The starting design is an antibody Fv, a pair of heavy-chain and light-chain variable domains, set against a GDSL-like lipase/acylhydrolase family protein from Bacillota (the sequence may be a single domain of it). All structures and binding effects described here are predicted by computation, not measured in a laboratory.

Target: MMQLRTKTIVCFGDSNTWGYDAKTELRFDDQTRWTGLLATYLDSSYRVVEEGLSGRTSVCEDPLFEGLSGLSYLHPCLMSHSPLDLVIIMLGTNDTKARFGLTSYNIAQGIVRLAKKARGTVSGIGGRSPEVLVIAPPPIGEKYTKLQ

Starting design: VH: DVQLQESGPSLVKPSQTLSLTCSVTGDSFTRRNWSWIRKFPGNRLEYMGYVDYKGNTGYNPSLKSRISITRDTSKNQYYLDLNSVTTEDTATYYCANRRGDYWGQGTLVTVSA VL: DIVLTQSPATLSVTPGNSVSLSCRASQSGGPFLHWYQQKSHESPRLLIKFIALLQSGIPSRFSGSGSGTDFTLSINSVETEDFGMYFCQQETAQGATFGGGTKLEIK

This is the structural model for those sequences.
Amino acid sequence: MMQLRTKTIVCFGDSNTWGYDAKTELRFDDQTRWTGLLATYLDSSYRVVEEGLSGRTSVCEDPLFEGLSGLSYLHPCLMSHSPLDLVIIMLGTNDTKARFGLTSYNIAQGIVRLAKKARGTVSGIGGRSPEVLVIAPPPIGEKYTKLQ
Amino acid sequence: DVQLQESGPSLVKPSQTLSLTCSVTGDSFTRRNWSWIRKFPGNRLEYMGYVDYKGNTGYNPSLKSRISITRDTSKNQYYLDLNSVTTEDTATYYCANRRGDYWGQGTLVTVSA
Amino acid sequence: DIVLTQSPATLSVTPGNSVSLSCRASQSGGPFLHWYQQKSHESPRLLIKFIALLQSGIPSRFSGSGSGTDFTLSINSVETEDFGMYFCQQETAQGATFGGGTKLEIK
């Protein structure tokens, strides 16, 4: 039997990736949060790395809370978990906070910049870059988006 | 390279149990999740359920009272048992890995008296 | 339970033209939306995983997009080999669910 290589996927995101349950204020378990479902779906051929941080933005530094810029952390994150086969980015929810003053177009530009950085980070096998998949977050605070 | 082949009866009477076997070659059978899917006349697909690499199962809720999926890692085979069949269970049955990369050719099972 | 509604049920197209096939979920199931092709007398063929990730060996004229509950499979410059059934699939903890399918046929 040929030996199958275990592939590594980094899930880079915010509380939607960490699995925050607003109802209980606790973390969804492995059977509920999408990264846990992904790990079950992919079987033992894959290793899923969860990099969800509540409050993470795509590119903006948050002057009120240290360490939340996705752009600032992406490189050390990808290199620390190398070699990688895929990076899944799900961000944008926290970019909508009023203190950042961003339009939806500005947020999209930030996410594109982050994805380009991921594609340009040599964190794959044999000096290659991982594939990058960008996923839009679920709609959150639709009533609050009308106040922007 | 992974190959899957369904086997079992092509004709089953109503109220009986439909039993199918999927034989898997060319892979690390114990490391993967395995599924059963069926295609009805009229080209509708239905996901029936899976057995994972730890031996846990997940079943389509519409079938949960009638379905059992098991495996035998020593034979590299996994099985479908569907109890109390009716003519509405007439379909082409496929085995596949859960990720959907590898499929058997499918086997038509007709339920009729 | 997540229900996937595909539209249109049948899509007639002249080869060389581009098409988009719709899949709508009754609720969000996360990024686990996949697309399959099934031609007559063949097993289903996986085209796209995770909304937009094109699978190895699938022509680049296929692409996927969408978010939340609304998803699209696009075929740029349809070729004669592309005619057949197309299904979206949503993964769940109990397994998966399929949409009702869209038949792509020659106009």
């Amino acid at each position: 039997m040929m030996q199958l290589r275990t592939k590594t996927i980094v899930c880079f995101g915010d509380s939607n990736t960490w699995g925050y349950d607003a109802k209980t204020e606790l973390r969804f378990d492995d059977q509920t949060r999408w990264t846990g479902l992904l790990a079950t779906y992919l079987d033992s051929s894959y290793r899923v790395v969860e990099e969800g941080l509540s409050g993470r933005t795509s590119v903006c530094e948050d002057p009120l809370f240290e360490g939340l810029s996705g752009l600032s952390y992406l490189h050390p994150c990808l290199m620390s978990h190398s070699p990688l086969d895929l990076v899944i980015i799900m961000l944008g929810t926290n970019d909508t906070k009023a203190r950042f003053g961003l339009t939806s177009y500005n947020i999209a530009q930030g996410i594109v910049r982050l994805a380009k950085k991921a594609r340009g980070t040599v964190s794959g096998i044999g000096g290659r870059s991982p594939e990058v998949l960008v996923i839009a977050p679920p709609p959150i605070g639709e009533k609050y988006t009308k106040l922007q | 390279d992974v190959q899957l082949q369904e086997s079992g009866p092509s004709l089953v009477k109503p109220s009986q149990t439909l039993s199918l076997t999927c034989s898997v070659t060319g892979d690390s059978f114990t490391r993967r999740n395995w599924s059963w899917i069926r295609k009805f006349p009229g080209n509708r697909l239905e996901y029936m359920g899976y057995v994972d690499y730890k031996g846990n199962t997940g079943y389509n809720p519409s079938l949960k009272s009638r379905i059992s999926i098991t495996r035998d890692t020593s034979k590299n085979q996994y099985y479908l048992d569907l109890n109390s069949v009716t003519t509405e269970d007439t379909a082409t049955y496929y085995c596949a890995n859960r990720r959907g990369d590898y499929w058997g050719q499918g086997t038509l099972v007709t339920v009729s008296a | 339970d997540i229900v996937l509604t595909q539209s249109p049920a049948t899509l007639s197209v002249t080869p060389g033209n581009s098409v988009s096939l719709s899949c709508r979920a009754s609720q969000s199931g996360g990024p686990f939306l996949h697309w399959y092709q099934q031609k007559s007398h063949e097993s289903p063929r996986l085209l796209i995983k995770f909304i937009a990730l094109l699978q190895s060996g699938i022509p680049s004229r296929f692409s996927g997009s969408g978010s939340g509950t609304d998803f699209t499979l696009s075929i740029n410059s349809v070729e004669t080999e592309d005619f057949g059934m197309y299904f979206c699939q949503q993964e769940t903890a109990q397994g998966a669910t399929f949409g009702g399918g869209t038949k792509l046929e020659i106009k």

Residues are numbered sequentially along each chain, not by an antibody convention. The light chain covers a target helix: light-chain F32 lies against target W34, L37 and L38, while light-chain H34, F50 and E91 gather around target Y41. Light-chain P31 and F50 also reach target I135 and L133 in a nearby strand. The heavy chain meets Y41 and the loop that follows, L42 to S44, making several hydrogen bonds to the target's backbone.

Each variant is compared with its parent, the best design up to that point.

## Variant 1: heavy-chain 33

With N to S at heavy-chain position 33, predicted affinity is lower than the parent's. In CDR-H1, N33 hydrogen-bonds to the backbone of target T40 and rests against target D43. Serine loses the bond and only grazes D43. It is still polar, but probably too short to reach the backbone.

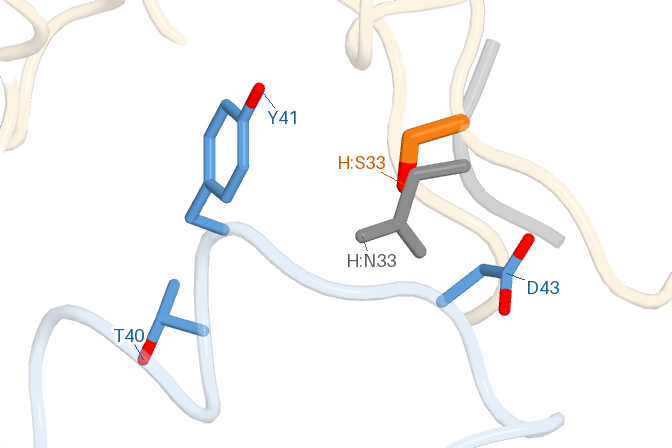
Heavy-chain N to S at position 33 beside target T40, Y41 and D43, with the old side chain in gray, the new one in orange and target residues in blue. The close-ups each come from a single predicted structure, whose polar contacts are dashed; the text follows the consensus of the predictions, so the two can differ.

## Variant 2: heavy-chain 53 and 98

Combining Y to H at heavy-chain position 53 with R to L at heavy-chain position 98 gives a large predicted loss of affinity. In the parent, Y53 of CDR-H2 leans on target D43 and S44, and R98 of CDR-H3 on target Y41. The variant cannot be placed reliably on the target, so there are no new contacts to interpret, and we cannot divide the loss between the substitutions.

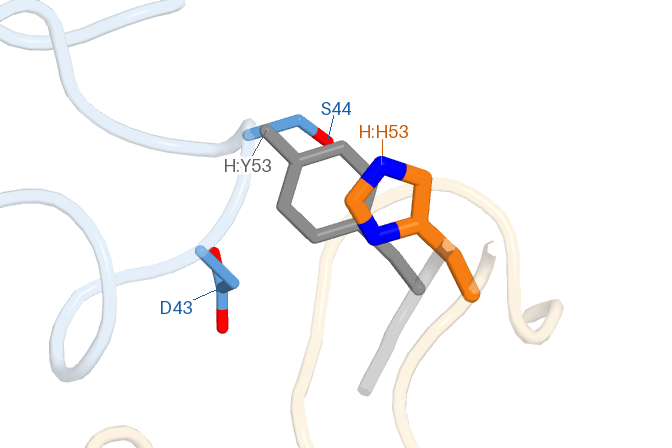
Heavy-chain Y to H at position 53 near target D43 and S44, with the variant laid onto the parent's pose.

## Variant 3: light-chain 31

P to L at light-chain position 31 is predicted to make the Fv a stronger binder. Leucine keeps this CDR-L1 position's contacts with target W34 and I135. Nearby, light-chain F32 trades target W34 for Y41, and light-chain H34 stops resting against Y41. A longer, more flexible hydrophobic side chain plausibly fits this nonpolar patch better than proline's ring. This variant becomes the parent.

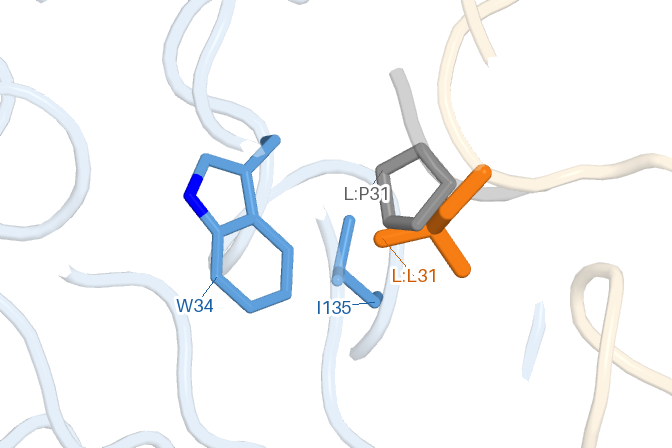
Heavy and light chains aside from the edited site are not the focus of this close-up of light-chain P to L at position 31 with target W34 and I135.

## Variant 4: heavy-chain 30

For T to S at heavy-chain position 30, predicted binding stays about where it was. Neither residue makes lasting contact with the target from this spot in CDR-H1, so removing a methyl group presumably matters little. Light-chain F32 loses its contact with target Y41, at no evident cost. The parent stays.

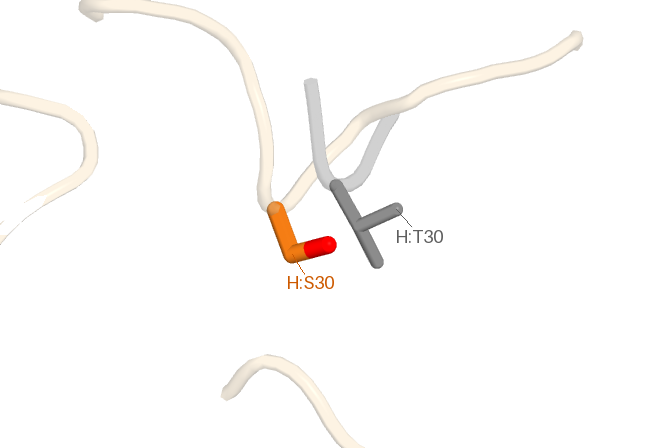
Heavy-chain T to S at position 30, with no target residue close enough to be drawn.

## Variant 5: light-chain 32

The variant with F to Y at light-chain position 32 loses to the parent on predicted affinity. F32 sits among target L37, L38, Y41 and K146. Tyrosine hydrogen-bonds to the backbone of target W34 and touches L38 and L147, but gives up L37, Y41 and K146. Light-chain T92 also picks up target Q148. The added hydroxyl seems to reposition the ring, and the new bond apparently does not repay the lost packing.

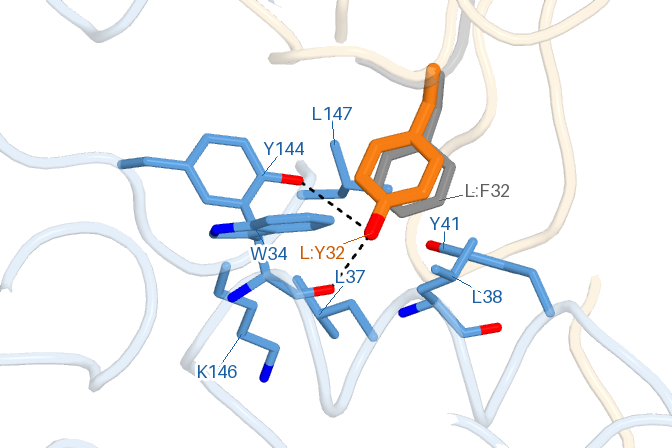
Light-chain F to Y at position 32 among target W34, L37, L38, Y41, Y144, K146 and L147.

## Variant 6: heavy-chain 32

The predicted interaction benefits from R to L at heavy-chain position 32. R32, in CDR-H1, lies against target D43 without forming a salt bridge, and leucine only brushes D43 and S45. These contacts do not explain the gain, though shedding an unpaired charge near the interface may help. The substitution is carried forward.

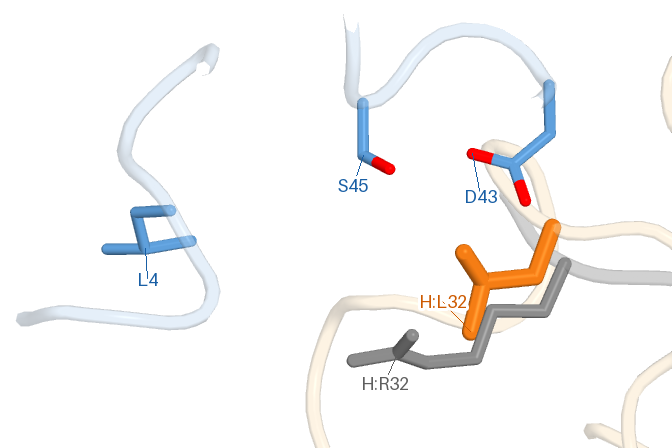
Heavy-chain R to L at position 32 near target L4, D43 and S45.

## Variant 7: heavy-chain 99

With R to L at heavy-chain position 99, predicted affinity is higher than the parent's. In CDR-H3, R99 forms a salt bridge with target D43, hydrogen-bonds to S45 and the backbone of L42, and lies against Y41, L42 and Y46. Leucine keeps only the packing against those last residues. Heavy-chain N33 now bonds to the backbone of target Y41 and L42 instead of T40, and heavy-chain L32 settles against D43.

Burying a charge means stripping away its water, a cost that a salt bridge does not always recover. Leucine may supply the useful hydrophobic contact without that cost. This variant is the new parent.

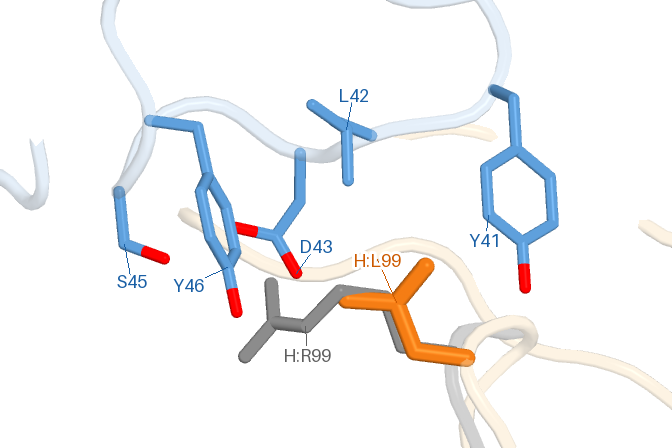
Heavy-chain R to L at position 99 with target Y41, L42, D43, S45 and Y46.

## Variant 8: light-chain 29 and 50

G to I at light-chain position 29, together with F to V at light-chain position 50, brings a large drop in predicted affinity. Position 29 has no stable target contact either way. In CDR-L2, F50 spans target L38, Y41 and L133, whereas valine scarcely reaches L42 and L133.

The Fv shifts on the target. Light-chain K49 moves its hydrogen bond from target Y41 to Y46, and light-chain H34 comes to rest on Y41. Light-chain F32 leaves target L37, and heavy-chain N33 loses its bond to target L42. The missing ring is a likely cause, but replacing a flexible glycine could also distort CDR-L1. Neither substitution is kept.

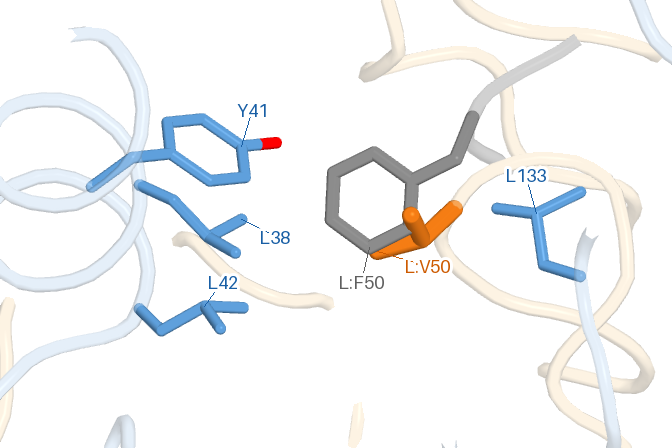
Light-chain F to V at position 50 with target L38, Y41, L42 and L133.

## Variant 9: light-chain 27

Q to R at light-chain position 27 leaves the Fv neither clearly stronger nor weaker as a predicted binder. Glutamine makes no persistent contact from this CDR-L1 position, while arginine reaches target Q148. Light-chain F32 adds target L147, and heavy-chain S28 and R31 gain contacts with target L4. These additions lie near the ends of the target sequence and seem to be worth little here. The parent is retained.

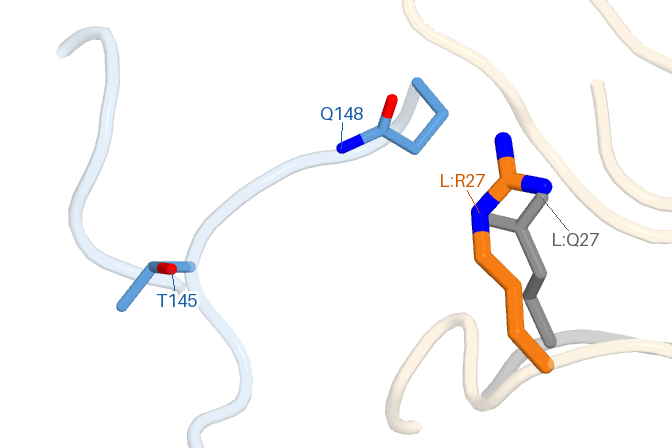
Light-chain R replacing Q at position 27, near target T145 and Q148.

## Variant 10: heavy-chain 98

When it comes to R to V at heavy-chain position 98, predicted binding gets worse. Both side chains touch target Y41, so the contacts alone do not explain it. Arginine's long chain may cover the ring better or support the shape of CDR-H3. That would also fit variant 2, although another substitution was present there. R98 stays.

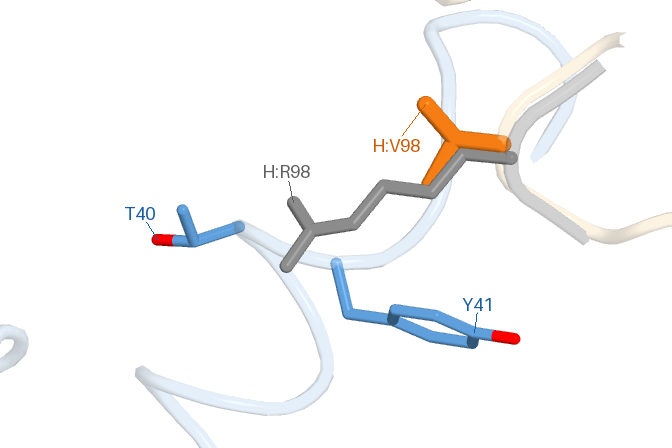
Heavy-chain R to V at position 98 beside target T40 and Y41.

## Variant 11: heavy-chain 31 and 33

Against the parent, the variant with R to T at heavy-chain position 31 and N to G at heavy-chain position 33 loses on predicted affinity. Threonine keeps the main-chain hydrogen bonds to target S44, but lacks arginine's side-chain bond there and its contacts with target L4 and S45. Glycine cannot make asparagine's bonds to the backbone of target Y41 and L42, and hardly meets D43. The pose also moves. The result echoes variant 1, but either shortened side chain could contribute.

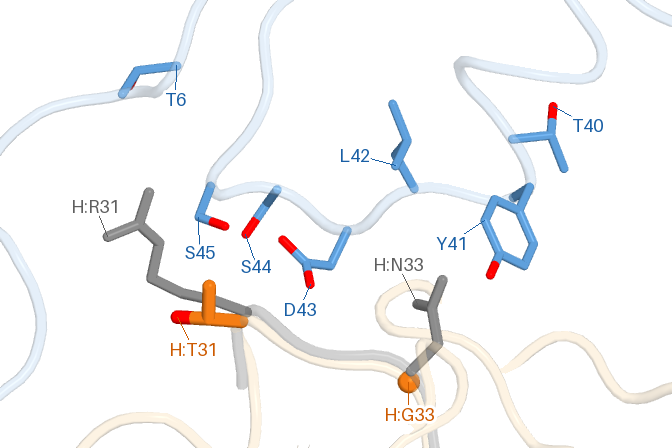
Heavy-chain R to T at position 31 and N to G at position 33, with target T6 and the stretch from T40 to S45.

## Variant 12: heavy-chain 28

The predicted interaction is essentially unaffected by S to T at heavy-chain position 28. Serine in this CDR-H1 position only skims target L4, and threonine holds no regular contact. There was probably little to lose, and the parent stands.

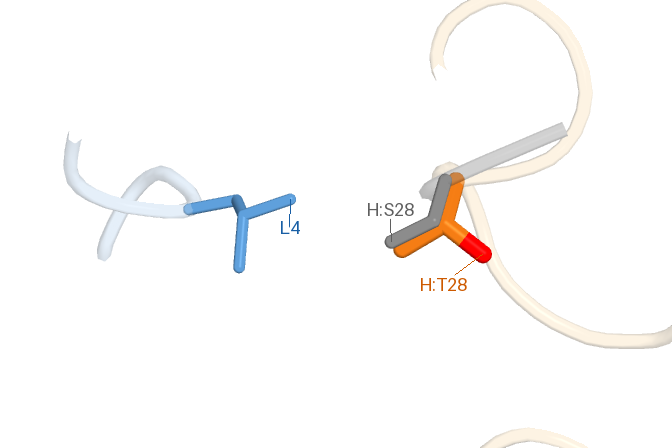
Heavy-chain S to T at position 28 near target L4.

## Variant 13: light-chain 50

With F to M at light-chain position 50, predicted affinity is lower. Methionine makes only glancing contact with target L38, L86 and L133 and misses Y41. Heavy-chain N33 and light-chain K49 both lose hydrogen bonds to target Y41, although heavy-chain R31 gains one to the backbone of target L4. Taken with variant 8, this suggests that hydrophobicity alone is insufficient and that the site suits a broad, rigid ring. F50 remains.

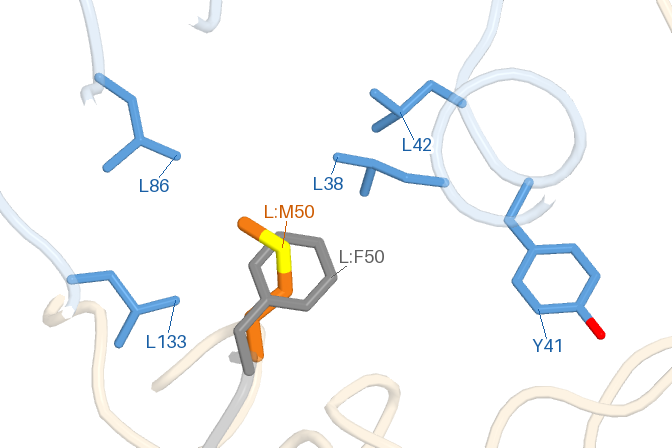
Light-chain F to M at position 50 with target L38, Y41, L42, L86 and L133.

## Variant 14: heavy-chain 31 and light-chain 91

R to Q at heavy-chain position 31, with E to I at light-chain position 91, gives a predicted gain in affinity. Glutamine preserves the main-chain bonds to target S44. Its side chain leaves S44 and S45, lies along target Q3 and L4, and hydrogen-bonds to the L4 backbone. Heavy-chain S28 and L32 also close on L4, and heavy-chain D27 bonds to the backbone of target M2.

In CDR-L3, isoleucine touches target Y41 as glutamate did, while light-chain K49 loses its bond to Y41. A better grip on the target's N-terminus and a nonpolar neighbor for Y41 are both plausible causes, and we cannot separate them. Both substitutions are kept.

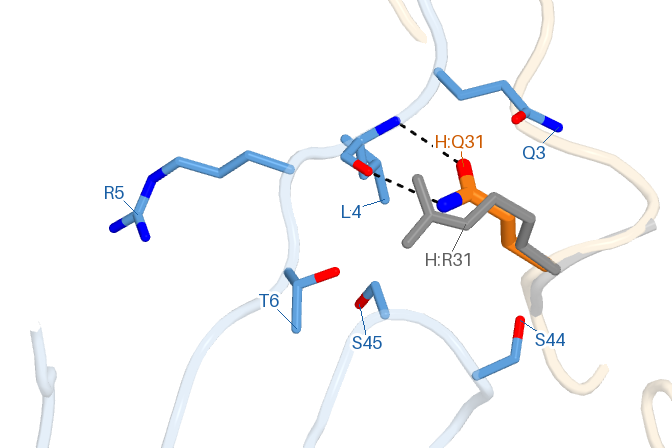
Heavy-chain R to Q at position 31 with target Q3, L4, R5, T6, S44 and S45.

## The resulting design

Variant 14 is the best overall, with a confidently modelled interface and far better predicted binding than the start. It carries heavy-chain Q31, L32 and L99 and light-chain L31 and I91.

Final design: VH: DVQLQESGPSLVKPSQTLSLTCSVTGDSFTQLNWSWIRKFPGNRLEYMGYVDYKGNTGYNPSLKSRISITRDTSKNQYYLDLNSVTTEDTATYYCANRLGDYWGQGTLVTVSA VL: DIVLTQSPATLSVTPGNSVSLSCRASQSGGLFLHWYQQKSHESPRLLIKFIALLQSGIPSRFSGSGSGTDFTLSINSVETEDFGMYFCQQITAQGATFGGGTKLEIK

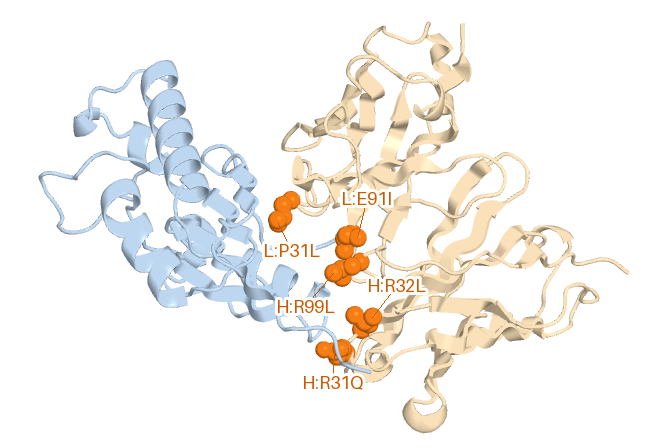
The final complex, with the target in pale blue, the binder in pale orange and the side chains that differ from the start as orange spheres.

## What the target wants

The predictions favor a largely nonpolar cover for the target's helix, centered on Y41. That means phenylalanine at light-chain 32 and 50, leucine at light-chain 31 against target W34 and I135, and leucine at heavy-chain 99 against target Y41, L42 and Y46. Leucine is also preferred to arginine at heavy-chain 32, but heavy-chain 98 does better with arginine than with valine.

For the target's exposed backbone, the predictions favor polar side chains with enough reach, above all asparagine at heavy-chain 33. Heavy-chain Q31 and light-chain I91 are supported only as a pair, and heavy-chain Y53 was never changed alone.

They argue against shortening heavy-chain 33, removing the ring at light-chain 50, adding a hydroxyl at light-chain 32, or keeping an arginine simply to pair with target D43. The substitutions tried at the rim, at heavy-chain 28 and 30 and light-chain 27, make little predicted difference.